# Variants of an antibody Fv against SpoVG

The binder, an antibody Fv, covered a surface of the bacterial septation protein SpoVG made up mostly of β-strands and an adjoining loop, where charged side chains lie beside hydrophobic ones. All structures and binding outcomes described here were predicted by computation, and none was measured.

Target sequence: MRPKAKKQQQNQERKEVSKMFEVSRIHRIEGNDTLKAFVDIKVADCVLIKGLRVMATKDDTLFVAMPSQKAEDGKYYPTVKPLSKEANQELQDAVLAAYNE

Starting Fv: VH: QVQLQQSGPRLVRPSQTLSLTCAISGDSVSSSSSSWSWIRQSPSRGLEWLGRTFYYGQFYNDYAVSVKSRITVNPDTSRNQFTLQLNSVTPEDTALYYCARSKGTDTYPIESDFDYWGQGTLVTVSS VL: QSALTQPASVSGSPGQSITISCTGTSSEVVIGDDVNWYQQHPDKAPKVLLYEVSKRPSGVSSRFSGSKSGNTASLTISGLQAEDQADYHCSSELRNGPIVFGGGTKLTVL

Folding the sequences together gives this model.
Amino acid sequence: MRPKAKKQQQNQERKEVSKMFEVSRIHRIEGNDTLKAFVDIKVADCVLIKGLRVMATKDDTLFVAMPSQKAEDGKYYPTVKPLSKEANQELQDAVLAAYNE
Amino acid sequence: QVQLQQSGPRLVRPSQTLSLTCAISGDSVSSSSSSWSWIRQSPSRGLEWLGRTFYYGQFYNDYAVSVKSRITVNPDTSRNQFTLQLNSVTPEDTALYYCARSKGTDTYPIESDFDYWGQGTLVTVSS
Amino acid sequence: QSALTQPASVSGSPGQSITISCTGTSSEVVIGDDVNWYQQHPDKAPKVLLYEVSKRPSGVSSRFSGSKSGNTASLTISGLQAEDQADYHCSSELRNGPIVFGGGTKLTVL
Repeated sequence: MRPKAKKQQQNQERKEVSKMFEVSRIHRIEGNDTLKAFVDIKVADCVLIKGLRVMATKDDTLFVAMPSQKAEDGKYYPTVKPLSKEANQELQDAVLAAYNE
Repeated sequence: QVQLQQSGPRLVRPSQTLSLTCAISGDSVSSSSSSWSWIRQSPSRGLEWLGRTFYYGQFYNDYAVSVKSRITVNPDTSRNQFTLQLNSVTPEDTALYYCARSKGTDTYPIESDFDYWGQGTLVTVSS
Repeated sequence: QSALTQPASVSGSPGQSITISCTGTSSEVVIGDDVNWYQQHPDKAPKVLLYEVSKRPSGVSSRFSGSKSGNTASLTISGLQAEDQADYHCSSELRNGPIVFGGGTKLTVL
């Protein structure tokens, strides 16, 4: 009884690897060349971050901007920061893949 | 207290433009924490979200796919109101039209729960 | 044709509890944490009862409660009263948009 249940449980646990970044919702924006969407993501299936933005450069290259707040100097500062270039790239790829679907 | 007051014609001929106005009191159409929607209701389709306008550094829109080729939602900051224009109407556009507010935050102005609604305007599209 | 399915009608007697369901119509119509419920009396605009599945706005009775399991959200009305006789609508914002409403449920209080 114990050996069979343990073995089966371990195999099931090994099959599932959670995505670090999963898109939860996309709010597409009409009539603007720069702001294309607001996006919400789940991080490690544990934290919902709302208000990422899909943006376009002058050359129509898409990128993802972090949620931000307006400071007293009138400039916007991010409230979320990926801690490595690799984390940022994974986030960018996940959001843009969902946006382009 | 937020109040939404609708106005506009109740009879529109096919192929013309349906135009409605929603006047806002107790909040601002340019509030960075609110969004302003048009929703319609008919017996055959029930409630149907059409589109919205919201302010986030500048005004933006998003529209339901089913109407996005025909719809415009415009803010008017000087009158504190927003309008619906739906072009090229057919009898299938006959419905009870509502304006509604959704309350978000200053970093995320768009949500999907509508906490204040206008009184409704029944618009009939017929010859 | 609604992306969210609700029963067309539900009935109950005063003092009873009733539940109204709201289900995504396929595996690709997935309801999230943004499920909202509206009460609509005849000739009146809808009024939000619950948002984010189970949260009640100020002034909404604790007799109204919400839950979600899998791809189905539920509104429960306990201690049913005559004034609860109305239409009830759910809504959700789909992953890729748009905002969608259920077909509505007519509650009759017998």

Numbering runs sequentially along each chain and follows no antibody scheme. Binder residues are marked VH or VL, and numbered residues without a chain label belong to SpoVG.

In the starting model, CDR-H2 lay against Ile29, Leu35 and Phe38, CDR-H3 reached Asp40 and Lys50, and the VL loops met the strand from Val23 to His27. Each mutant was compared with the parent sequence, meaning the best design at that point.

## VL R95F

The R95F change in CDR-L3 reduced predicted binding. VL Arg95 had formed a hydrogen bond to the Val23 backbone, a main-chain hydrogen bond with Ile26 and a salt bridge with Glu101. Phenylalanine cannot form a salt bridge, but the mutant could not be placed reliably on the target, so its contacts remained unknown.

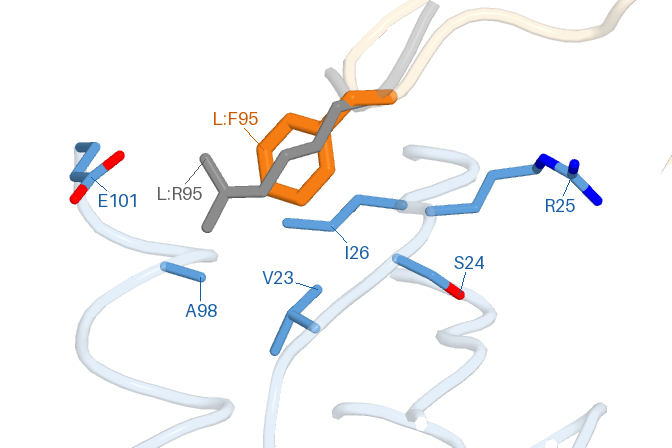
VL R95F near Val23, Ile26 and Glu101, with the old side chain in gray, the new one in orange and target residues in blue. Only one of the repeated predictions is pictured each time, with dashes for its possible hydrogen bonds; the description keeps to bonds found in a majority of the models.

## VL R95Q

With R95Q at the same position, the Fv was also predicted to bind worse. Glutamine can donate hydrogen bonds, but lacks the charge that paired VL Arg95 with Glu101. The model gave no dependable binding geometry against which to check that explanation, and arginine was retained.

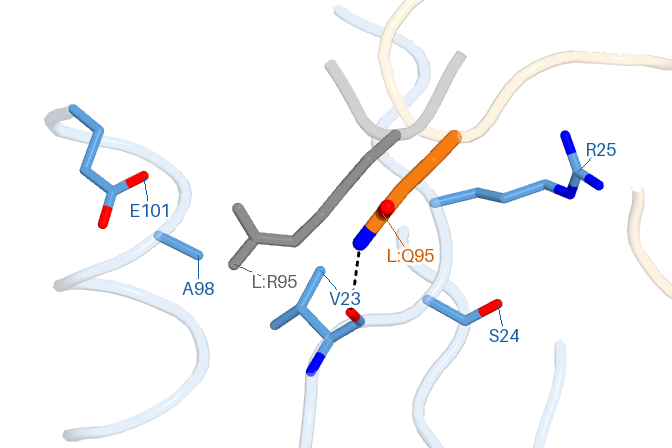
VL R95Q with target residues Val23, Ser24 and Glu101.

## VL D33E

The D33E change in CDR-L1 improved predicted binding and was carried forward. VL Asp33 had made no consistent contact with the target, whereas glutamate rested against Leu48. Its extra methylene probably supplied the reach while preserving the charge. Elsewhere, VH Tyr56 gained contact with Leu35 and VH Tyr60 a hydrogen bond to Asn32, while VH Thr107 lost contact with Gln69.

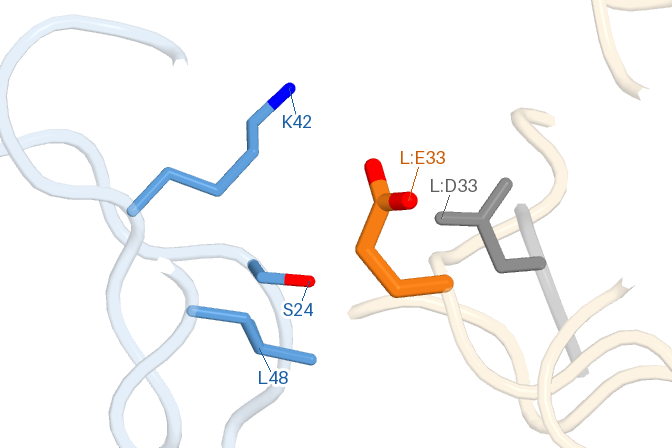
VL D33E beside target residues Ser24, Lys42 and Leu48.

## VH F54Y

The F54Y mutant, altered in CDR-H2, was a better predicted binder and became the parent sequence. VH Phe54 had leaned on Ile29, while tyrosine lay against His27, which lost its hydrogen bond to VL Glu93. An aromatic ring bearing a hydroxyl may suit the polar histidine ring better than a plain phenyl group does.

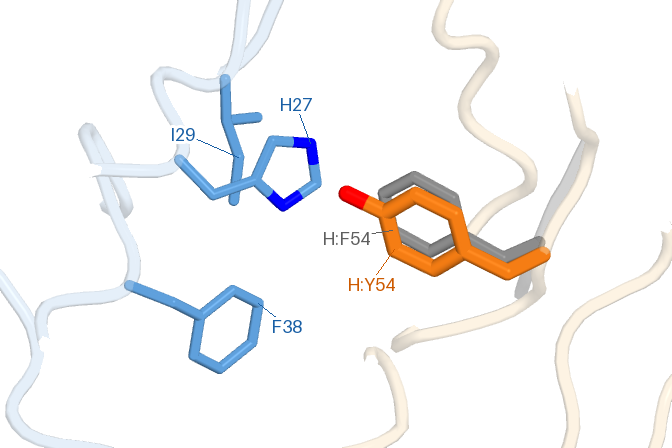
VH F54Y among target residues His27, Ile29 and Phe38.

## VL R95Q in the updated parent sequence

Repeated in this background, R95Q made the Fv far less likely to bind, by the model. Glutamine preserved the hydrogen bonds to the Val23 and Ile26 backbones, and VH Tyr108 gained contact with Arg25, but the Glu101 salt bridge disappeared. This pointed to the positive charge as an important contribution of VL Arg95.

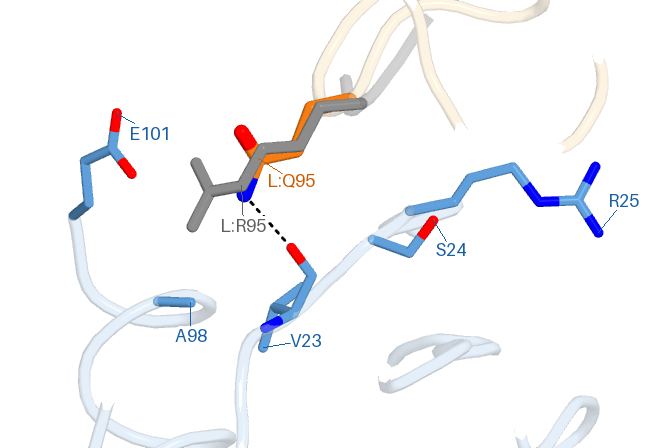
VL R95Q shown with Val23, Arg25 and Glu101 of the target.

## VL E93Q

The E93Q change in CDR-L3 was expected to help, and it was kept. VL Glu93 had lain against Arg25 and formed a salt bridge with it; glutamine stayed in contact and made a hydrogen bond instead. New packing appeared between VH Tyr108 and Asp40 and between VL Arg95 and Ser24, while VH Asp62 lost a hydrogen bond to His27. A negative charge was evidently dispensable here, even beside an arginine.

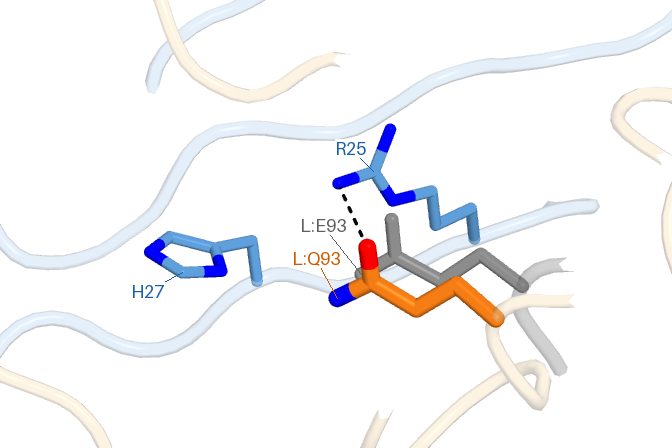
VL E93Q next to target residues Arg25 and His27.

## VH E111F

Predicted binding fell sharply with E111F in CDR-H3. VH Glu111 had formed a salt bridge with Lys50, which phenylalanine could only lie against. The salt bridge from VL Glu52 to the same lysine also vanished, as did the VH Tyr108 packing on Asp40 and a hydrogen bond from VH Gln58 to the Gly31 backbone. The bulky ring probably disrupted the acidic surroundings of Lys50.

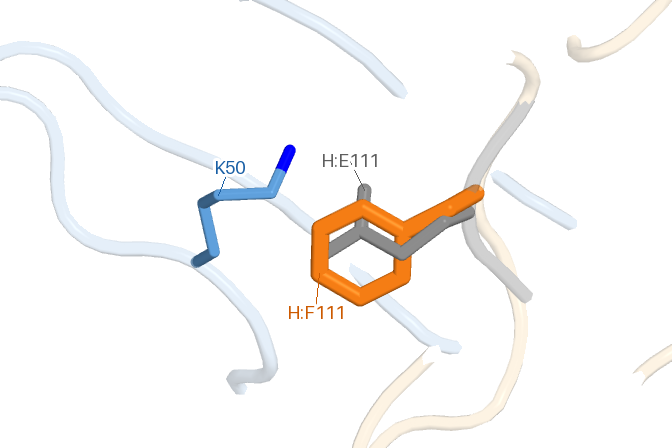
VH E111F and target residue Lys50.

## VL E33N

The E33N mutant was a poorer predicted binder. In the parent sequence, VL Glu33 by now touched both Leu48 and Lys42 and formed a salt bridge with the lysine. The shorter, neutral asparagine retained only Leu48, suggesting that the pairing with Lys42 mattered, although contacts elsewhere with Ser24, Gly31 and Asp40 were lost too.

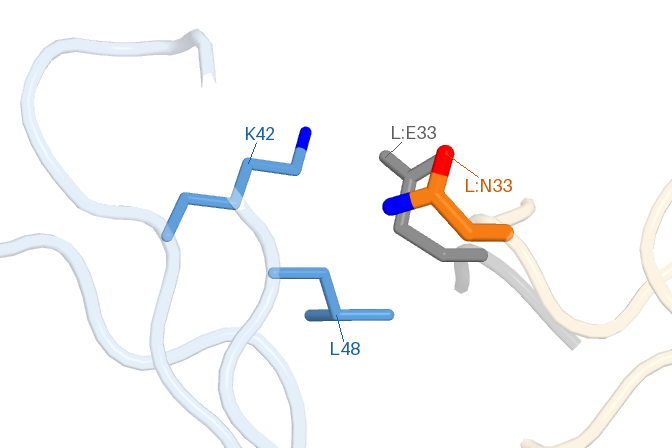
VL E33N with target residues Lys42 and Leu48.

## VH Y56R

With Y56R in CDR-H2, the Fv was predicted to bind much worse. VH Tyr56 had covered Leu35 and Phe38, whereas arginine touched only Phe38. Contacts of other binder residues with Ser24, Gly31 and Asp40 also dropped out. A charged side chain was probably a poor match for this hydrophobic patch.

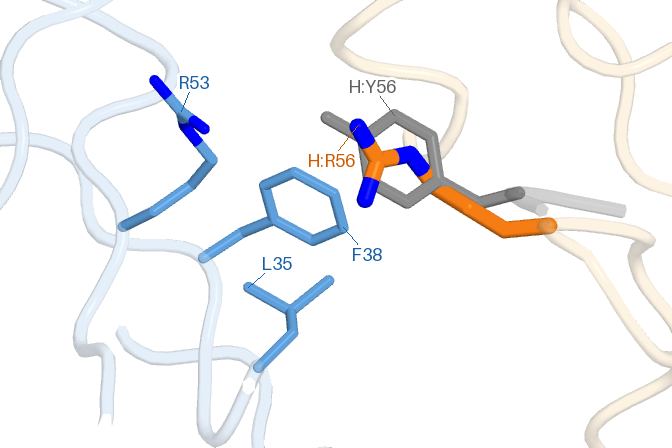
VH Y56R near target residues Leu35, Phe38 and Arg53.

## VL E33D

The E33D change, which restored the starting residue, greatly reduced predicted binding. In this background aspartate kept the Lys42 salt bridge and added a hydrogen bond to Ser24, but did not reach Leu48. VL Arg95 also lost its contact with Ser24, among other shifts. Together with the asparagine mutant, this suggested that VL Glu33 was favored for having both the charge for Lys42 and the length to touch Leu48 at the same time.

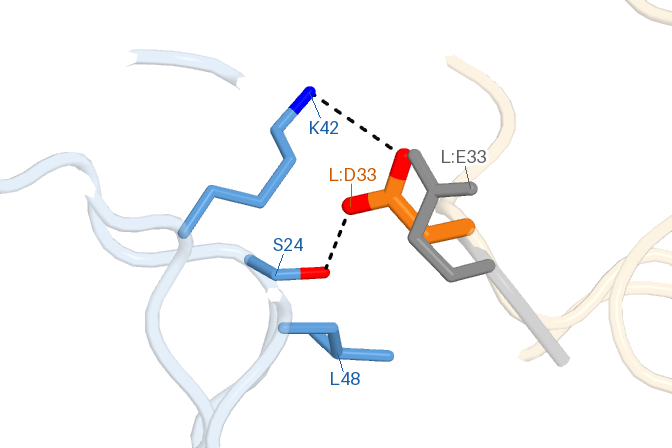
VL E33D beside Ser24, Lys42 and Leu48 of the target.

## VH Y108R

The Y108R change in CDR-H3 was expected to hurt. VH Tyr108 had hydrogen-bonded to Arg25 and Asp40 while fitting against Phe38, Asp40, Lys50 and Gly51. Arginine formed a salt bridge with Asp40, but gave up Arg25 and Phe38 and brought a positive charge close to Lys50. VH Ile110 also lost Phe38. Repulsion and reduced packing apparently outweighed the new ion pair.

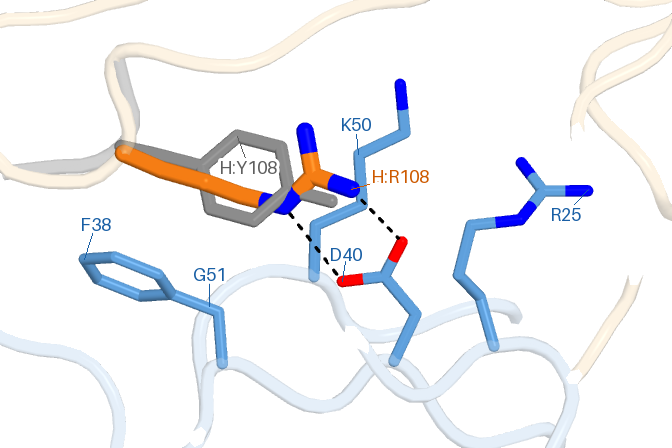
VH Y108R among target residues Arg25, Phe38, Asp40, Lys50 and Gly51.

## VH Y56I

Predicted binding was essentially unchanged by Y56I, and the parent sequence kept its tyrosine. Isoleucine contacted both Leu35 and Phe38, as VH Tyr56 had, though contacts elsewhere with Gly31 and Asp40 lapsed. Set beside the arginine mutant, this implied that the position needed hydrophobic coverage of the patch more than an aromatic ring.

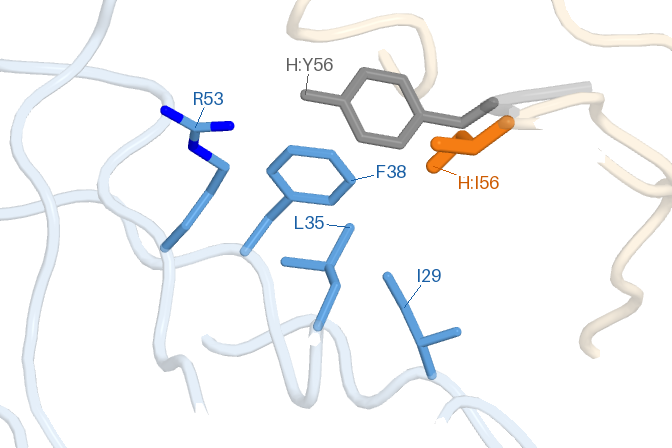
VH Y56I with target residues Ile29, Leu35, Phe38 and Arg53.

## VL R95Y

The R95Y mutant was a far poorer predicted binder. Tyrosine lay along Val23, Ser24 and Ile26 and kept the main-chain bond to Ile26, but lost the Val23 hydrogen bond and the Glu101 salt bridge. Aromatic packing did not appear to make up for the polar interactions of VL Arg95.

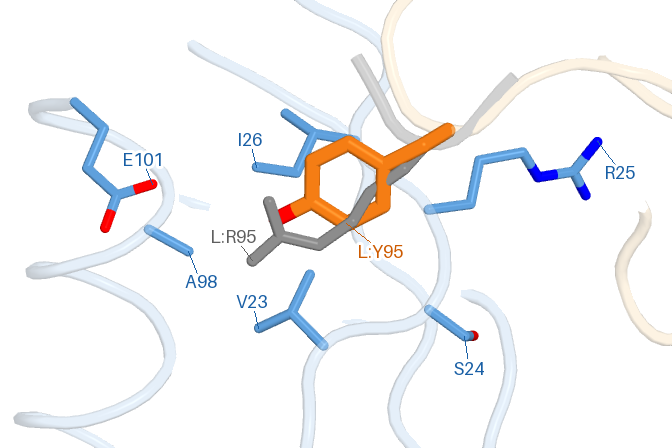
VL R95Y near target residues Val23, Ser24, Ile26 and Glu101.

## VL N96Y

By the model, N96Y in CDR-L3 left the Fv much less likely to bind. VL Asn96 had hydrogen-bonded to Arg28, whereas tyrosine touched Ile26 and hydrogen-bonded to Glu101. Among the accompanying shifts, VL Arg95 lost its salt bridge with Glu101. The larger residue may therefore have competed with its neighbor as well as giving up Arg28.

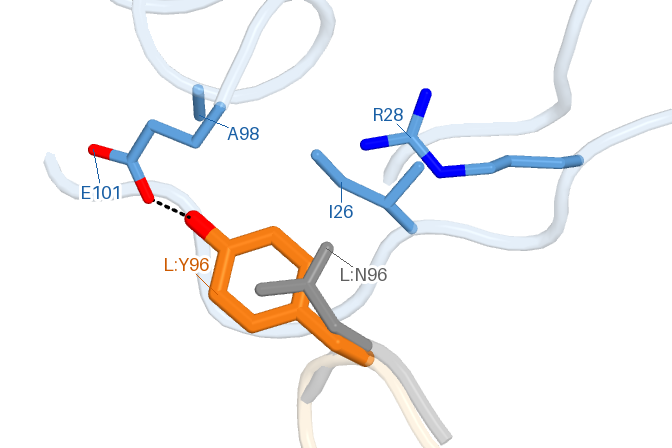
VL N96Y with target residues Ile26, Arg28 and Glu101.

## VL N96G

The N96G mutant was likewise predicted to bind far worse. Glycine only grazed Ile26 and Arg28, and the hydrogen bond was gone. VH Tyr54 and VH Asp62 lost their packing against His27, VH Gln58 lost its bond to Gly31, and VL Lys68 came near the like-charged Lys42. Both replacements of VL Asn96 thus removed the Arg28 bond, a plausible common cause, and glycine may also have loosened the loop.

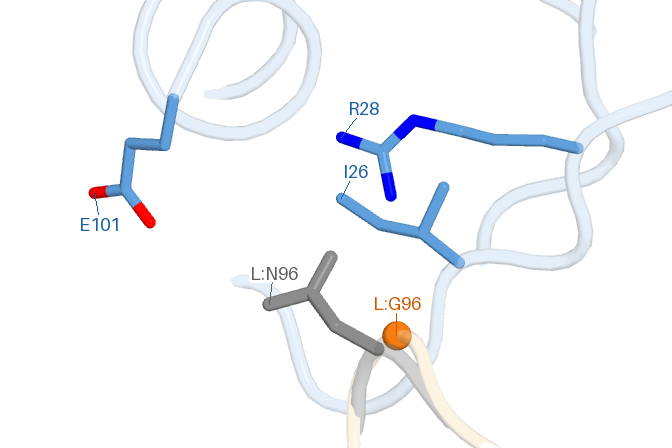
VL N96G beside Ile26, Arg28 and Glu101 of the target.

## VH E111S

The E111S change lowered predicted binding. Serine, short and uncharged, made no lasting contact with the target in place of the Lys50 salt bridge, and VH Tyr108 again lost its packing against Asp40. Since neither a small polar residue nor a large aromatic one matched VH Glu111, its charge was probably what counted.

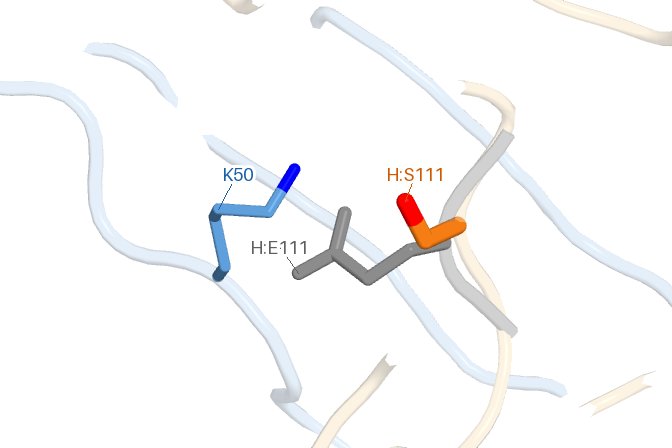
VH E111S shown with target residue Lys50.

## VH Y54L

A large drop in predicted binding followed Y54L. In the parent sequence, VH Tyr54 both rested on His27 and hydrogen-bonded to it, while leucine found no stable partner. Packing elsewhere against Ser24 and Asp40 was also lost. Tyrosine had now outranked phenylalanine and leucine, consistent with a role for its hydroxyl-bearing ring at His27.

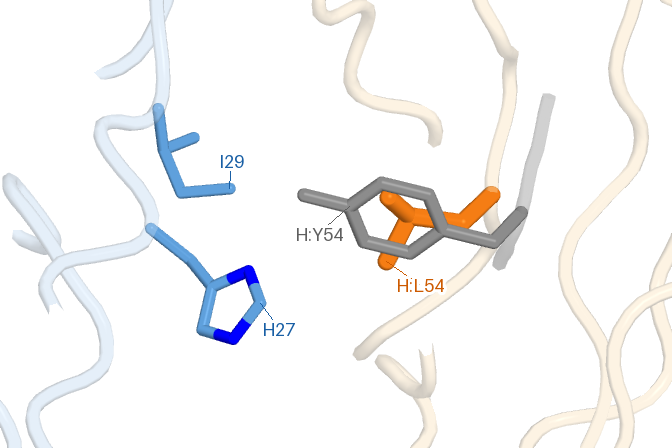
VH Y54L near target residues His27 and Ile29.

## VL Q93V

The Q93V mutant was predicted to bind better and replaced the parent sequence. Valine stayed against Arg25 without the hydrogen bond that VL Gln93 had made, and VL Arg95 lost contact with Ser24. As no contact was gained, the contacts did not explain the improvement. One possibility is that a compact nonpolar side chain was less costly to bury here.

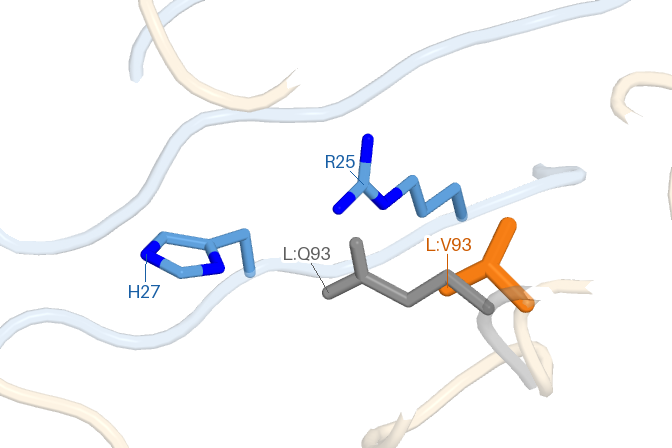
VL Q93V next to target residues Arg25 and His27.

## VH F54Y + VL D33E + VL E93V

The best design overall combined VH F54Y + VL D33E + VL E93V, the last reached by way of glutamine. It was predicted to bind far better than the starting Fv, and its interface was modelled with confidence.

Final Fv: VH: QVQLQQSGPRLVRPSQTLSLTCAISGDSVSSSSSSWSWIRQSPSRGLEWLGRTYYYGQFYNDYAVSVKSRITVNPDTSRNQFTLQLNSVTPEDTALYYCARSKGTDTYPIESDFDYWGQGTLVTVSS VL: QSALTQPASVSGSPGQSITISCTGTSSEVVIGEDVNWYQQHPDKAPKVLLYEVSKRPSGVSSRFSGSKSGNTASLTISGLQAEDQADYHCSSVLRNGPIVFGGGTKLTVL

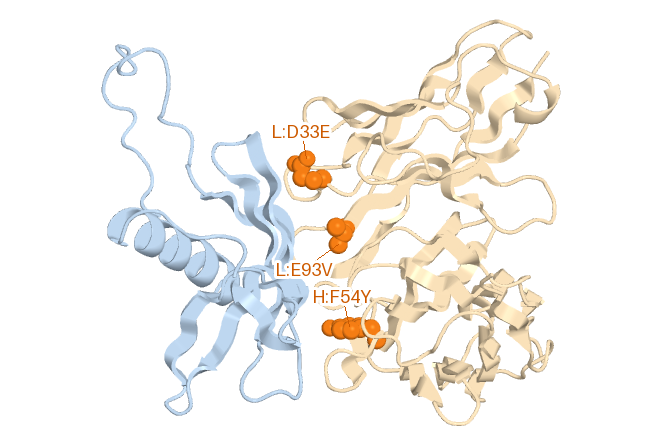
The final complex, with SpoVG in pale blue, the Fv in pale orange and the side chains that differ from the start as orange spheres.

## What the predictions favored on SpoVG

The predictions favored opposite charges at three sites: VL Arg95 for Glu101, VH Glu111 for Lys50, and VL Glu33 for Lys42, where glutamate also reached Leu48. Charge pairing was not preferred everywhere, since at VL position 93, beside Arg25, valine ranked above glutamine and glutamine above glutamate.

Neutral hydrogen-bonding side chains were favored at VH Tyr54 for His27, VH Tyr108 for Arg25 and Asp40, and VL Asn96 for Arg28. Over Leu35 and Phe38, VH position 56 called for a hydrophobic surface, which tyrosine and isoleucine supplied about equally well.

By the model, the changes to avoid were neutralizing any of the three favored charges, shortening VL Glu33, replacing VH Tyr54 with a purely nonpolar residue, exchanging VL Asn96 for glycine or a bulky ring, and placing arginine on the hydrophobic patch or beside Lys50.